# Substitutions in a nanobody modelled against BamC

The target was BamC, an outer membrane protein assembly factor from Pseudomonadota; the sequence used may represent just one domain.

Target sequence: MNNSCCRSLAIASLCILLVGCYKAFPPVKSANVTHWQDGKPQATAQQLDPEQVKKLSDWLQSHRWGWHPVMATYQPSRLVWINHADDTKTSANLMKKVITVGQHQRSLSETESQELHSIIGAQEGG

The site combined a face of strands, bearing Leu79, Trp81 and Ser91, with loops that included Trp36, the stretch from Val70 to Pro76, and Gln103. The binder was a 114-residue nanobody, which approached with its three complementarity-determining regions (CDRs) and part of its framework.

Starting binder: QVQLVETGGGLVQPGGSLRLSCTASGFTDGFVFMTWYRQAPGKQRELVAVIDLLGRYTNYTDSVRGRFTISRDNTKNMVYLQMNSLKPEDTAVYYCNVPPSESWGQGTQVTVSS

Structure prediction before any mutation:
Amino acid sequence: MNNSCCRSLAIASLCILLVGCYKAFPPVKSANVTHWQDGKPQATAQQLDPEQVKKLSDWLQSHRWGWHPVMATYQPSRLVWINHADDTKTSANLMKKVITVGQHQRSLSETESQELHSIIGAQEGG
Amino acid sequence: QVQLVETGGGLVQPGGSLRLSCTASGFTDGFVFMTWYRQAPGKQRELVAVIDLLGRYTNYTDSVRGRFTISRDNTKNMVYLQMNSLKPEDTAVYYCNVPPSESWGQGTQVTVSS
């Protein structure tokens, strides 16, 4: 599995075998979001404005640890389509306590969740 | 660029079955969710089914629940829609999509003769 394998967590063989801890995503160039409820989209996709894009990009760049392969089942919540600065594309699912980005997931602290939801969902009344 | 290619449509009698296939390309990191939509003449495109990355979460619109099954094969980047007990009201062009992408393929026509 990964690299010096969860440097901050330990050198224990369990960490090396079971979890990826570090993931760097390319910077975000543009993104849109759709809110889903009960397995259905609730509205058309909304483009993130440049301030939201910068905040999302900065958030991903400052939270590179704690990622691991998606291993659990999740319902669609706030689905984000991300076009990166290198023109690669990923999809993300932002939930209350977890975010998935592509094939990686990360647990979110209460503060991290509030930050991301504010970035993505600030347009709820729009 | 995201590209979506749907195949497997055709003309069937009521009660028949079809299996649709979708190949999606142009993504770097797998697809978190894949969907099937359909659009009947004169109507808006509607969600039919959704499946998550691992193939463990699925959901369906009520009119097809129990008759249609969405599945995926991540080794081939393929998504399928098995359609059983087809009815005339299932007649539509079927599209796959990686939500919330705005990229759409040509779709595949399913016609259930009455």

Residues are numbered sequentially along each chain, without an antibody numbering scheme. Every structure and change in binding here came from computation, not experiment. Each variant carried one substitution and was compared with the baseline, the best design up to that point.

## Asp29Glu

The predicted annotation for Asp29Glu was affinity-neutral. In CDR1, Asp29 had rested against the target's Gly102. The longer glutamate formed a salt bridge with Lys23, touched Thr90 and hydrogen-bonded to His104 and, backbone to backbone, Gln103. These polar bonds may only have repaid the cost of shedding water, and Asp29 stayed.

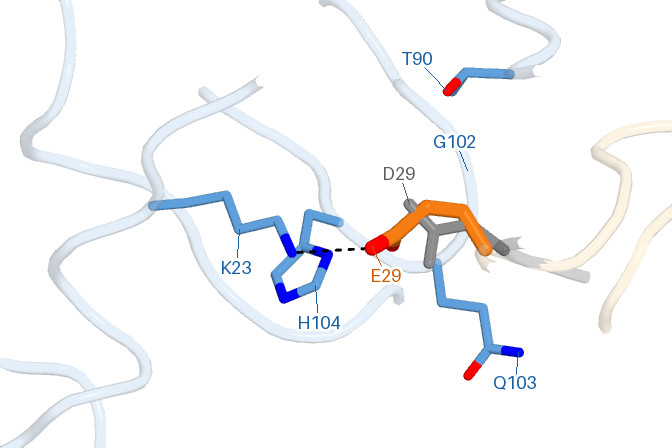
Asp29Glu (old side chain gray, new orange) near the target's Lys23, Gly102, Gln103 and His104 (blue). Dashes in these pictures mark polar contacts in a single prediction; the discussion ignores those that don't recur across predictions.

## Phe33Leu

With Phe33Leu introduced, predicted affinity fell sharply. The CDR1 phenylalanine had lain against the target's Gln75, Pro76, Leu79 and Asn93. Leucine kept Pro76 and Leu79 and reached Trp36, but lost the other two, and the binder's Asn59 lost its hydrogen bond to the target's Asp38 backbone. A branched side chain probably filled this surface less well than a flat ring.

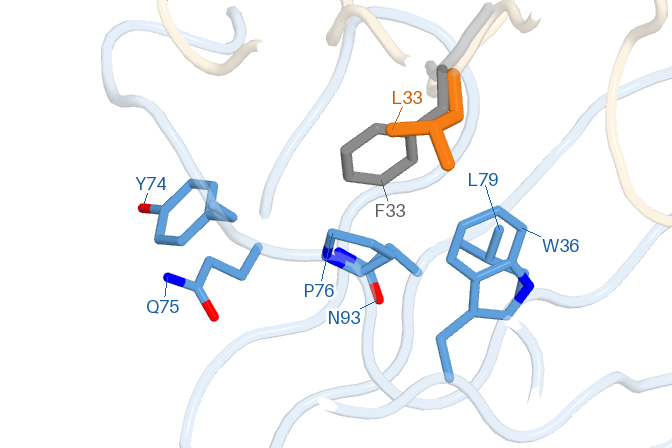
Phe33Leu with target residues Trp36, Gln75, Pro76, Leu79 and Asn93.

## Gly30Asp

Gly30Asp appeared detrimental to modelled binding. Gly30 in CDR1 only grazed the target's Ser91 and Gln103, and aspartate merely added a faint touch on Gly102. The contacts did not explain the loss, though the loop may have needed glycine's flexibility.

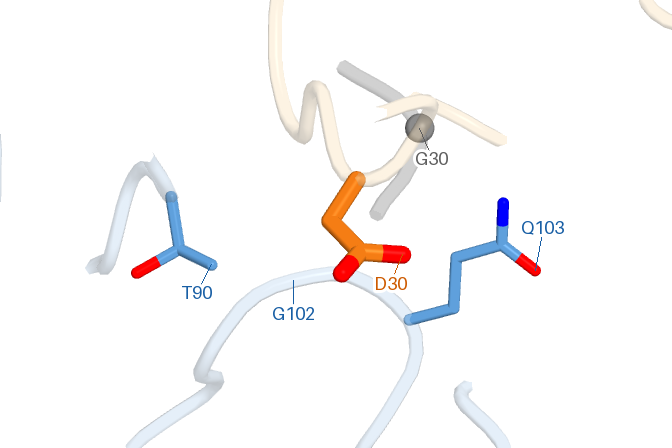
Gly30Asp beside the target's Thr90, Gly102 and Gln103.

## Leu54Phe

The change to CDR2 was Leu54Phe, and the predicted hold on the target became tighter. Leucine had touched the target's Val70, Met71 and Ala72; phenylalanine kept the first two, perhaps covering their nonpolar surfaces better.

Rearrangements elsewhere may also have mattered. The binder's Leu47 reached the target's Pro41 and Asn59 reached Gly39, while Tyr57 left Thr73. A backbone hydrogen bond to the target's Ser91 passed from Val32 to Pro99. This variant became the baseline.

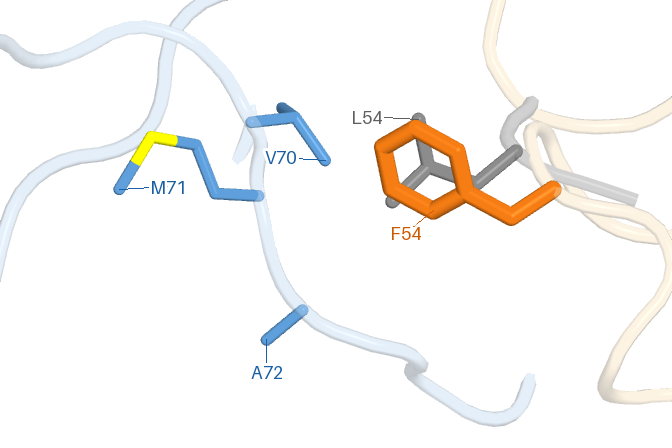
Leu54Phe at the target's Val70, Met71 and Ala72.

## Ser101Pro

The computed outcome of Ser101Pro was a large loss of binding. Ser101 in CDR3 had sat against the target's Trp81, whereas proline only brushed Ala45. The binder's Phe31 gained contact with Trp81, but Val50 left the target's Trp36 and Leu53 left Val70. Proline restricts the backbone and lacks an amide hydrogen, so it may have reshaped CDR3 and shifted the whole binder.

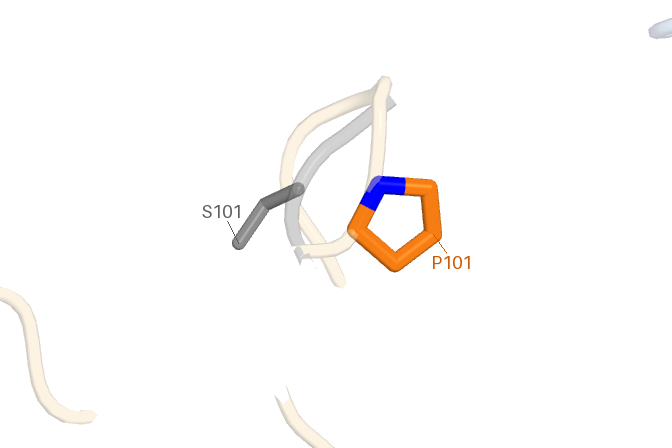
Ser101Pro, with the old binder superimposed on the new pose and no target residue near enough to draw.

## Phe33Ser

The Phe33Ser variant's predicted interaction was far weaker than the baseline's. Phe33 had been contacting the target's Tyr74, Gln75, Pro76, Leu79 and Asn93. With serine, no reliable binding arrangement emerged, so new contacts could not be assigned. A small polar group presumably could not replace the ring's broad surface.

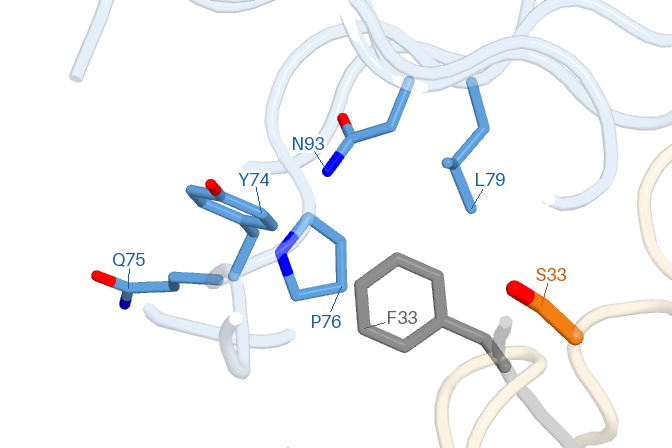
Phe33Ser with the target's Tyr74, Gln75, Pro76, Leu79 and Asn93.

## Phe27Trp

Phe27Trp was annotated as affinity-reducing in the prediction. Phe27 in CDR1 had leaned on the target's Trp81, but tryptophan found no consistent partner. The binder's contacts with the target's Gly39 and Pro41 also disappeared. The larger ring was possibly too bulky to sit in the same place.

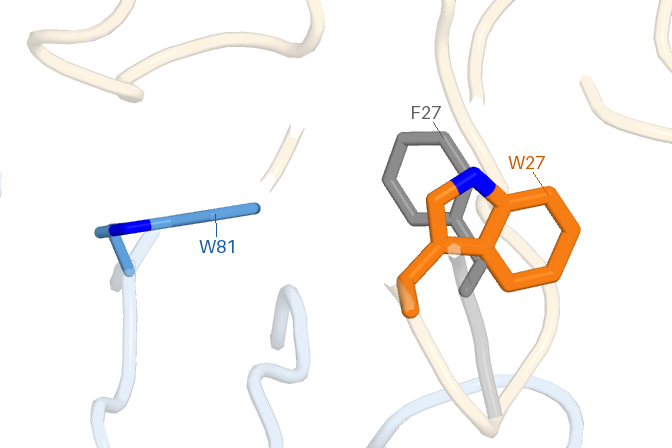
Phe27Trp near the target's Trp81.

## Pro100Gly

Once Pro100Gly was introduced, computed affinity rose. In CDR3, proline had pressed against the target's Leu79, Val80 and Trp81. Glycine gave up that packing and made a backbone hydrogen bond to the target's Asn32, while the binder's Pro99 lost its bond to Ser91. A more flexible backbone may have let the loop settle against the strands with less strain. The baseline now carried Leu54Phe/Pro100Gly.

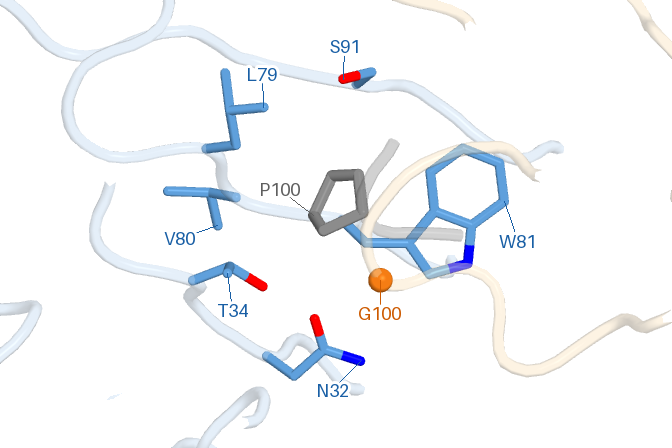
Pro100Gly among the target's Asn32, Leu79, Val80, Trp81 and Ser91.

## Arg56Ile

Arg56Ile appeared inconsequential for predicted binding. Both side chains at this CDR2 position rested on the target's Thr73, suggesting that the contact did not need a positive charge. Arg56 was retained.

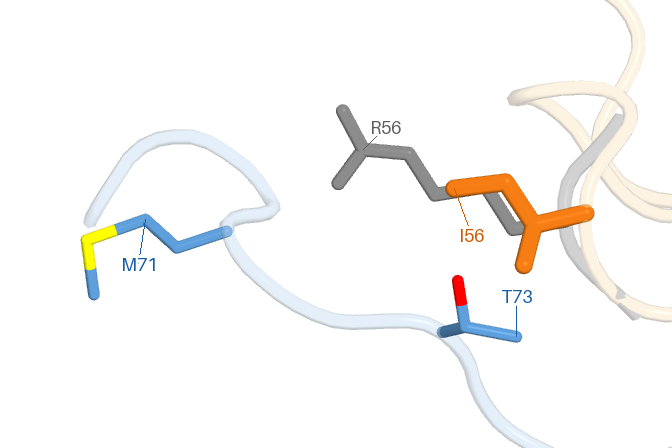
Arg56Ile beside the target's Met71 and Thr73.

## Phe33Leu on the Leu54Phe/Pro100Gly baseline

The change was again Phe33Leu, and the modelled hold was looser. Leucine kept the target's Pro76 and Leu79 but traded Asn93 for Trp36, and the binder's Asn59 left the target's Gly39. The penalty was smaller than before, yet both backgrounds pointed to a preference for the ring.

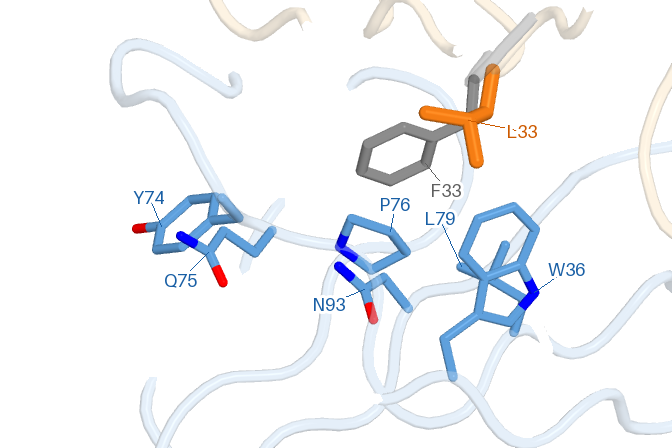
Phe33Leu near the target's Trp36, Pro76, Leu79 and Asn93.

## Tyr57Ile

The predicted outcome of Tyr57Ile was a loss of binding. Tyr57 in CDR2 had covered the target's Gln75 and Pro76. Isoleucine touched Thr73 and Gln75 but missed Pro76, and the binder's Thr35 lost the target's Trp36. Aromatic rings often stack well on proline, which may explain tyrosine's advantage.

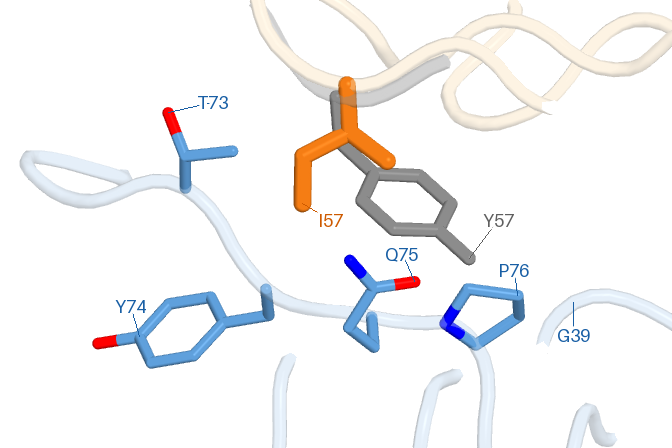
Tyr57Ile along the target's Thr73, Gln75 and Pro76.

## Asp29Gly

The Asp29Gly variant kept the baseline's predicted binding strength. Asp29 had by now formed a backbone hydrogen bond with the target's Gln103. Glycine instead bonded to the backbone of Lys89, and the binder's Tyr57 regained the target's Thr73. Together with the glutamate result, this suggested that the side chain mattered little. Asp29 remained.

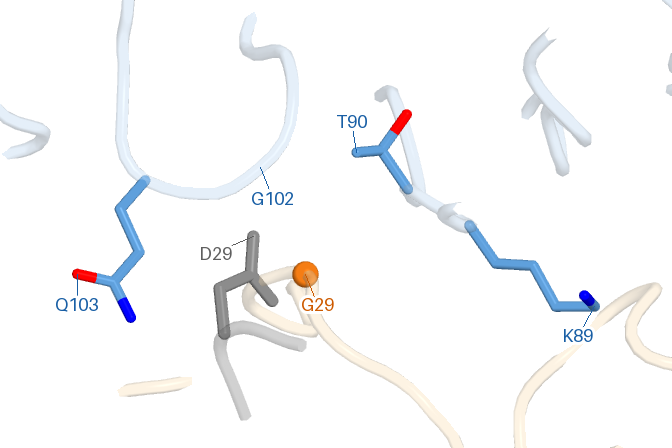
Asp29Gly near the target's Lys89, Gly102 and Gln103.

## Phe31Tyr

The computed annotation for Phe31Tyr was affinity-neutral. Phe31 in CDR1 had no persistent target contact, and tyrosine only skimmed the target's Ser91. The added hydroxyl apparently had little to engage, and it was not kept.

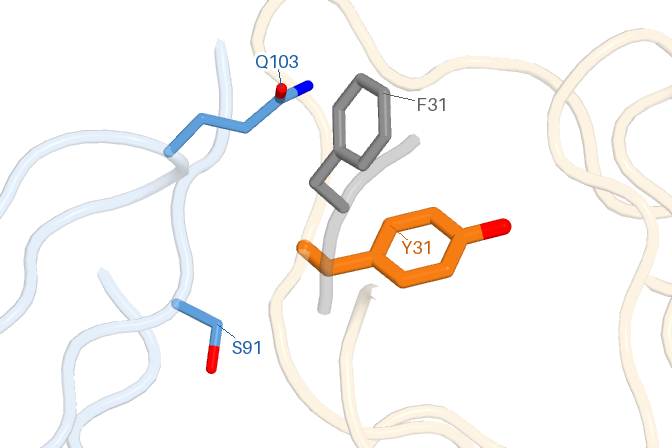
Phe31Tyr near the target's Ser91 and Gln103.

## Phe54Tyr

With Phe54Tyr in place, predicted affinity held steady. Tyrosine stayed against the target's Val70 and hydrogen-bonded to its backbone, but lost Met71. The gain and loss may have cancelled, leaving either ring suitable. The baseline kept Phe54.

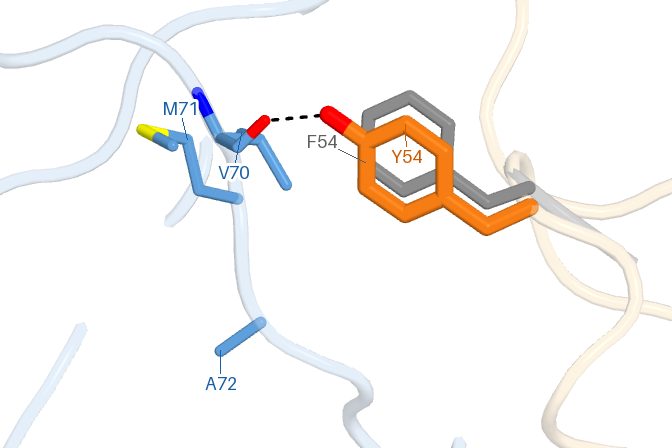
Phe54Tyr at the target's Val70, Met71 and Ala72.

## Thr28Asp

Thr28Asp appeared to make little difference to modelled binding. Both residues at this CDR1 position touched the target's Thr88, and the new charge formed no salt bridge with nearby Lys89. Thr28 stayed.

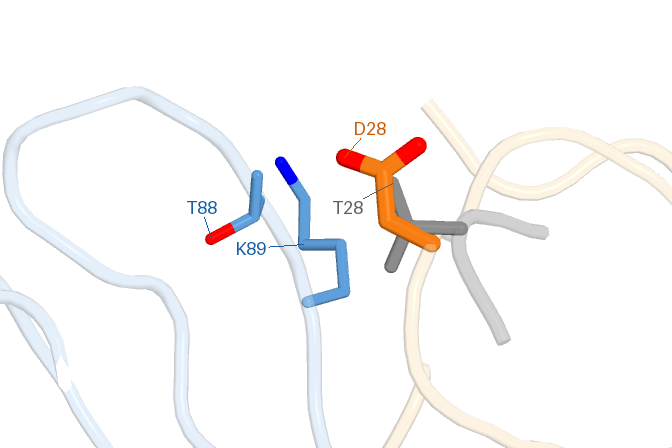
Thr28Asp beside the target's Thr88 and Lys89.

## Arg56Gln

After the change Arg56Gln, the predicted hold was neither tighter nor looser. Glutamine preserved the contact with the target's Thr73 and added a hydrogen bond to it, which perhaps only replaced one with water. Charged, nonpolar and neutral polar side chains had all fared alike here, and Arg56 remained.

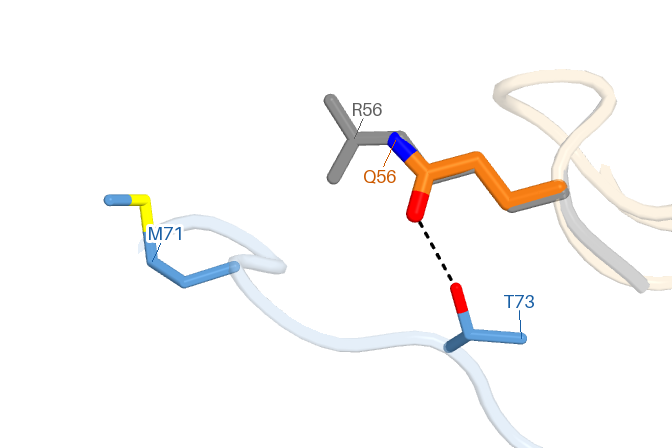
Arg56Gln next to the target's Met71 and Thr73.

## Gly100Asp

The outcome of Gly100Asp was a large predicted loss of binding. Glycine's backbone bond to the target's Asn32 disappeared, while aspartate hydrogen-bonded to Thr34 and pressed against it and Leu79. A carboxylate is costly to bury beside a leucine, where the nonpolar proline had been tolerated. That cost, along with reduced flexibility, probably outweighed the new bond.

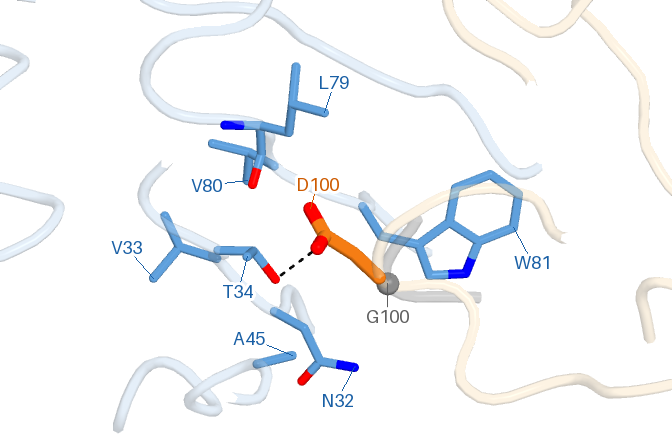
Gly100Asp among the target's Asn32, Thr34, Leu79 and Trp81.

## What this target wants from a binder

The best design was Leu54Phe/Pro100Gly, predicted to bind far better than the starting nanobody, with a confidently modelled interface.

Final binder: QVQLVETGGGLVQPGGSLRLSCTASGFTDGFVFMTWYRQAPGKQRELVAVIDLFGRYTNYTDSVRGRFTISRDNTKNMVYLQMNSLKPEDTAVYYCNVPGSESWGQGTQVTVSS

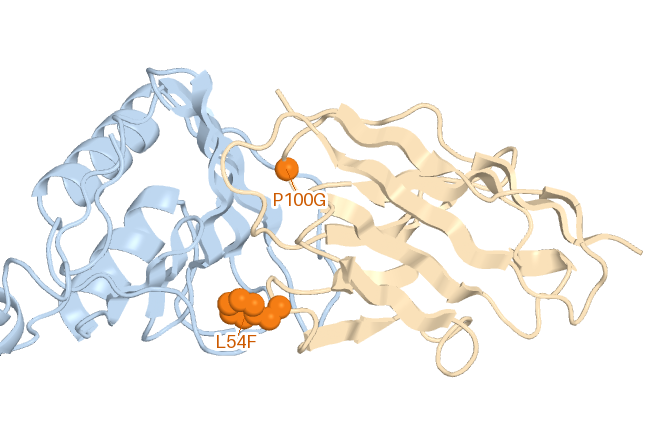
The final complex, with the target pale blue, the binder pale orange and the substituted side chains as orange spheres.

The predictions favored aromatic side chains at three binder positions: Phe33 against the target's Pro76, Leu79 and Asn93, Tyr57 over Gln75 and Pro76, and phenylalanine or tyrosine at 54 beside Val70. In CDR3, they favored Gly100, with its backbone bond to the target's Asn32, and Ser101 against Trp81.

The binder's Thr35, Leu47, Val50 and Pro99 also surrounded the target's Trp36, and Asn59 bonded to the Asp38 backbone, although none of these positions was varied. Binder positions 28, 29, 31 and 56 tolerated the substitutions tried, and extra polar bonds there brought no predicted gain.

The predictions argued against leucine or serine at 33, isoleucine at 57, tryptophan at 27, aspartate at 30 or 100, and proline at 101. Overall, they favored rings on the target's nonpolar patches and a small, flexible residue where CDR3 met the strands.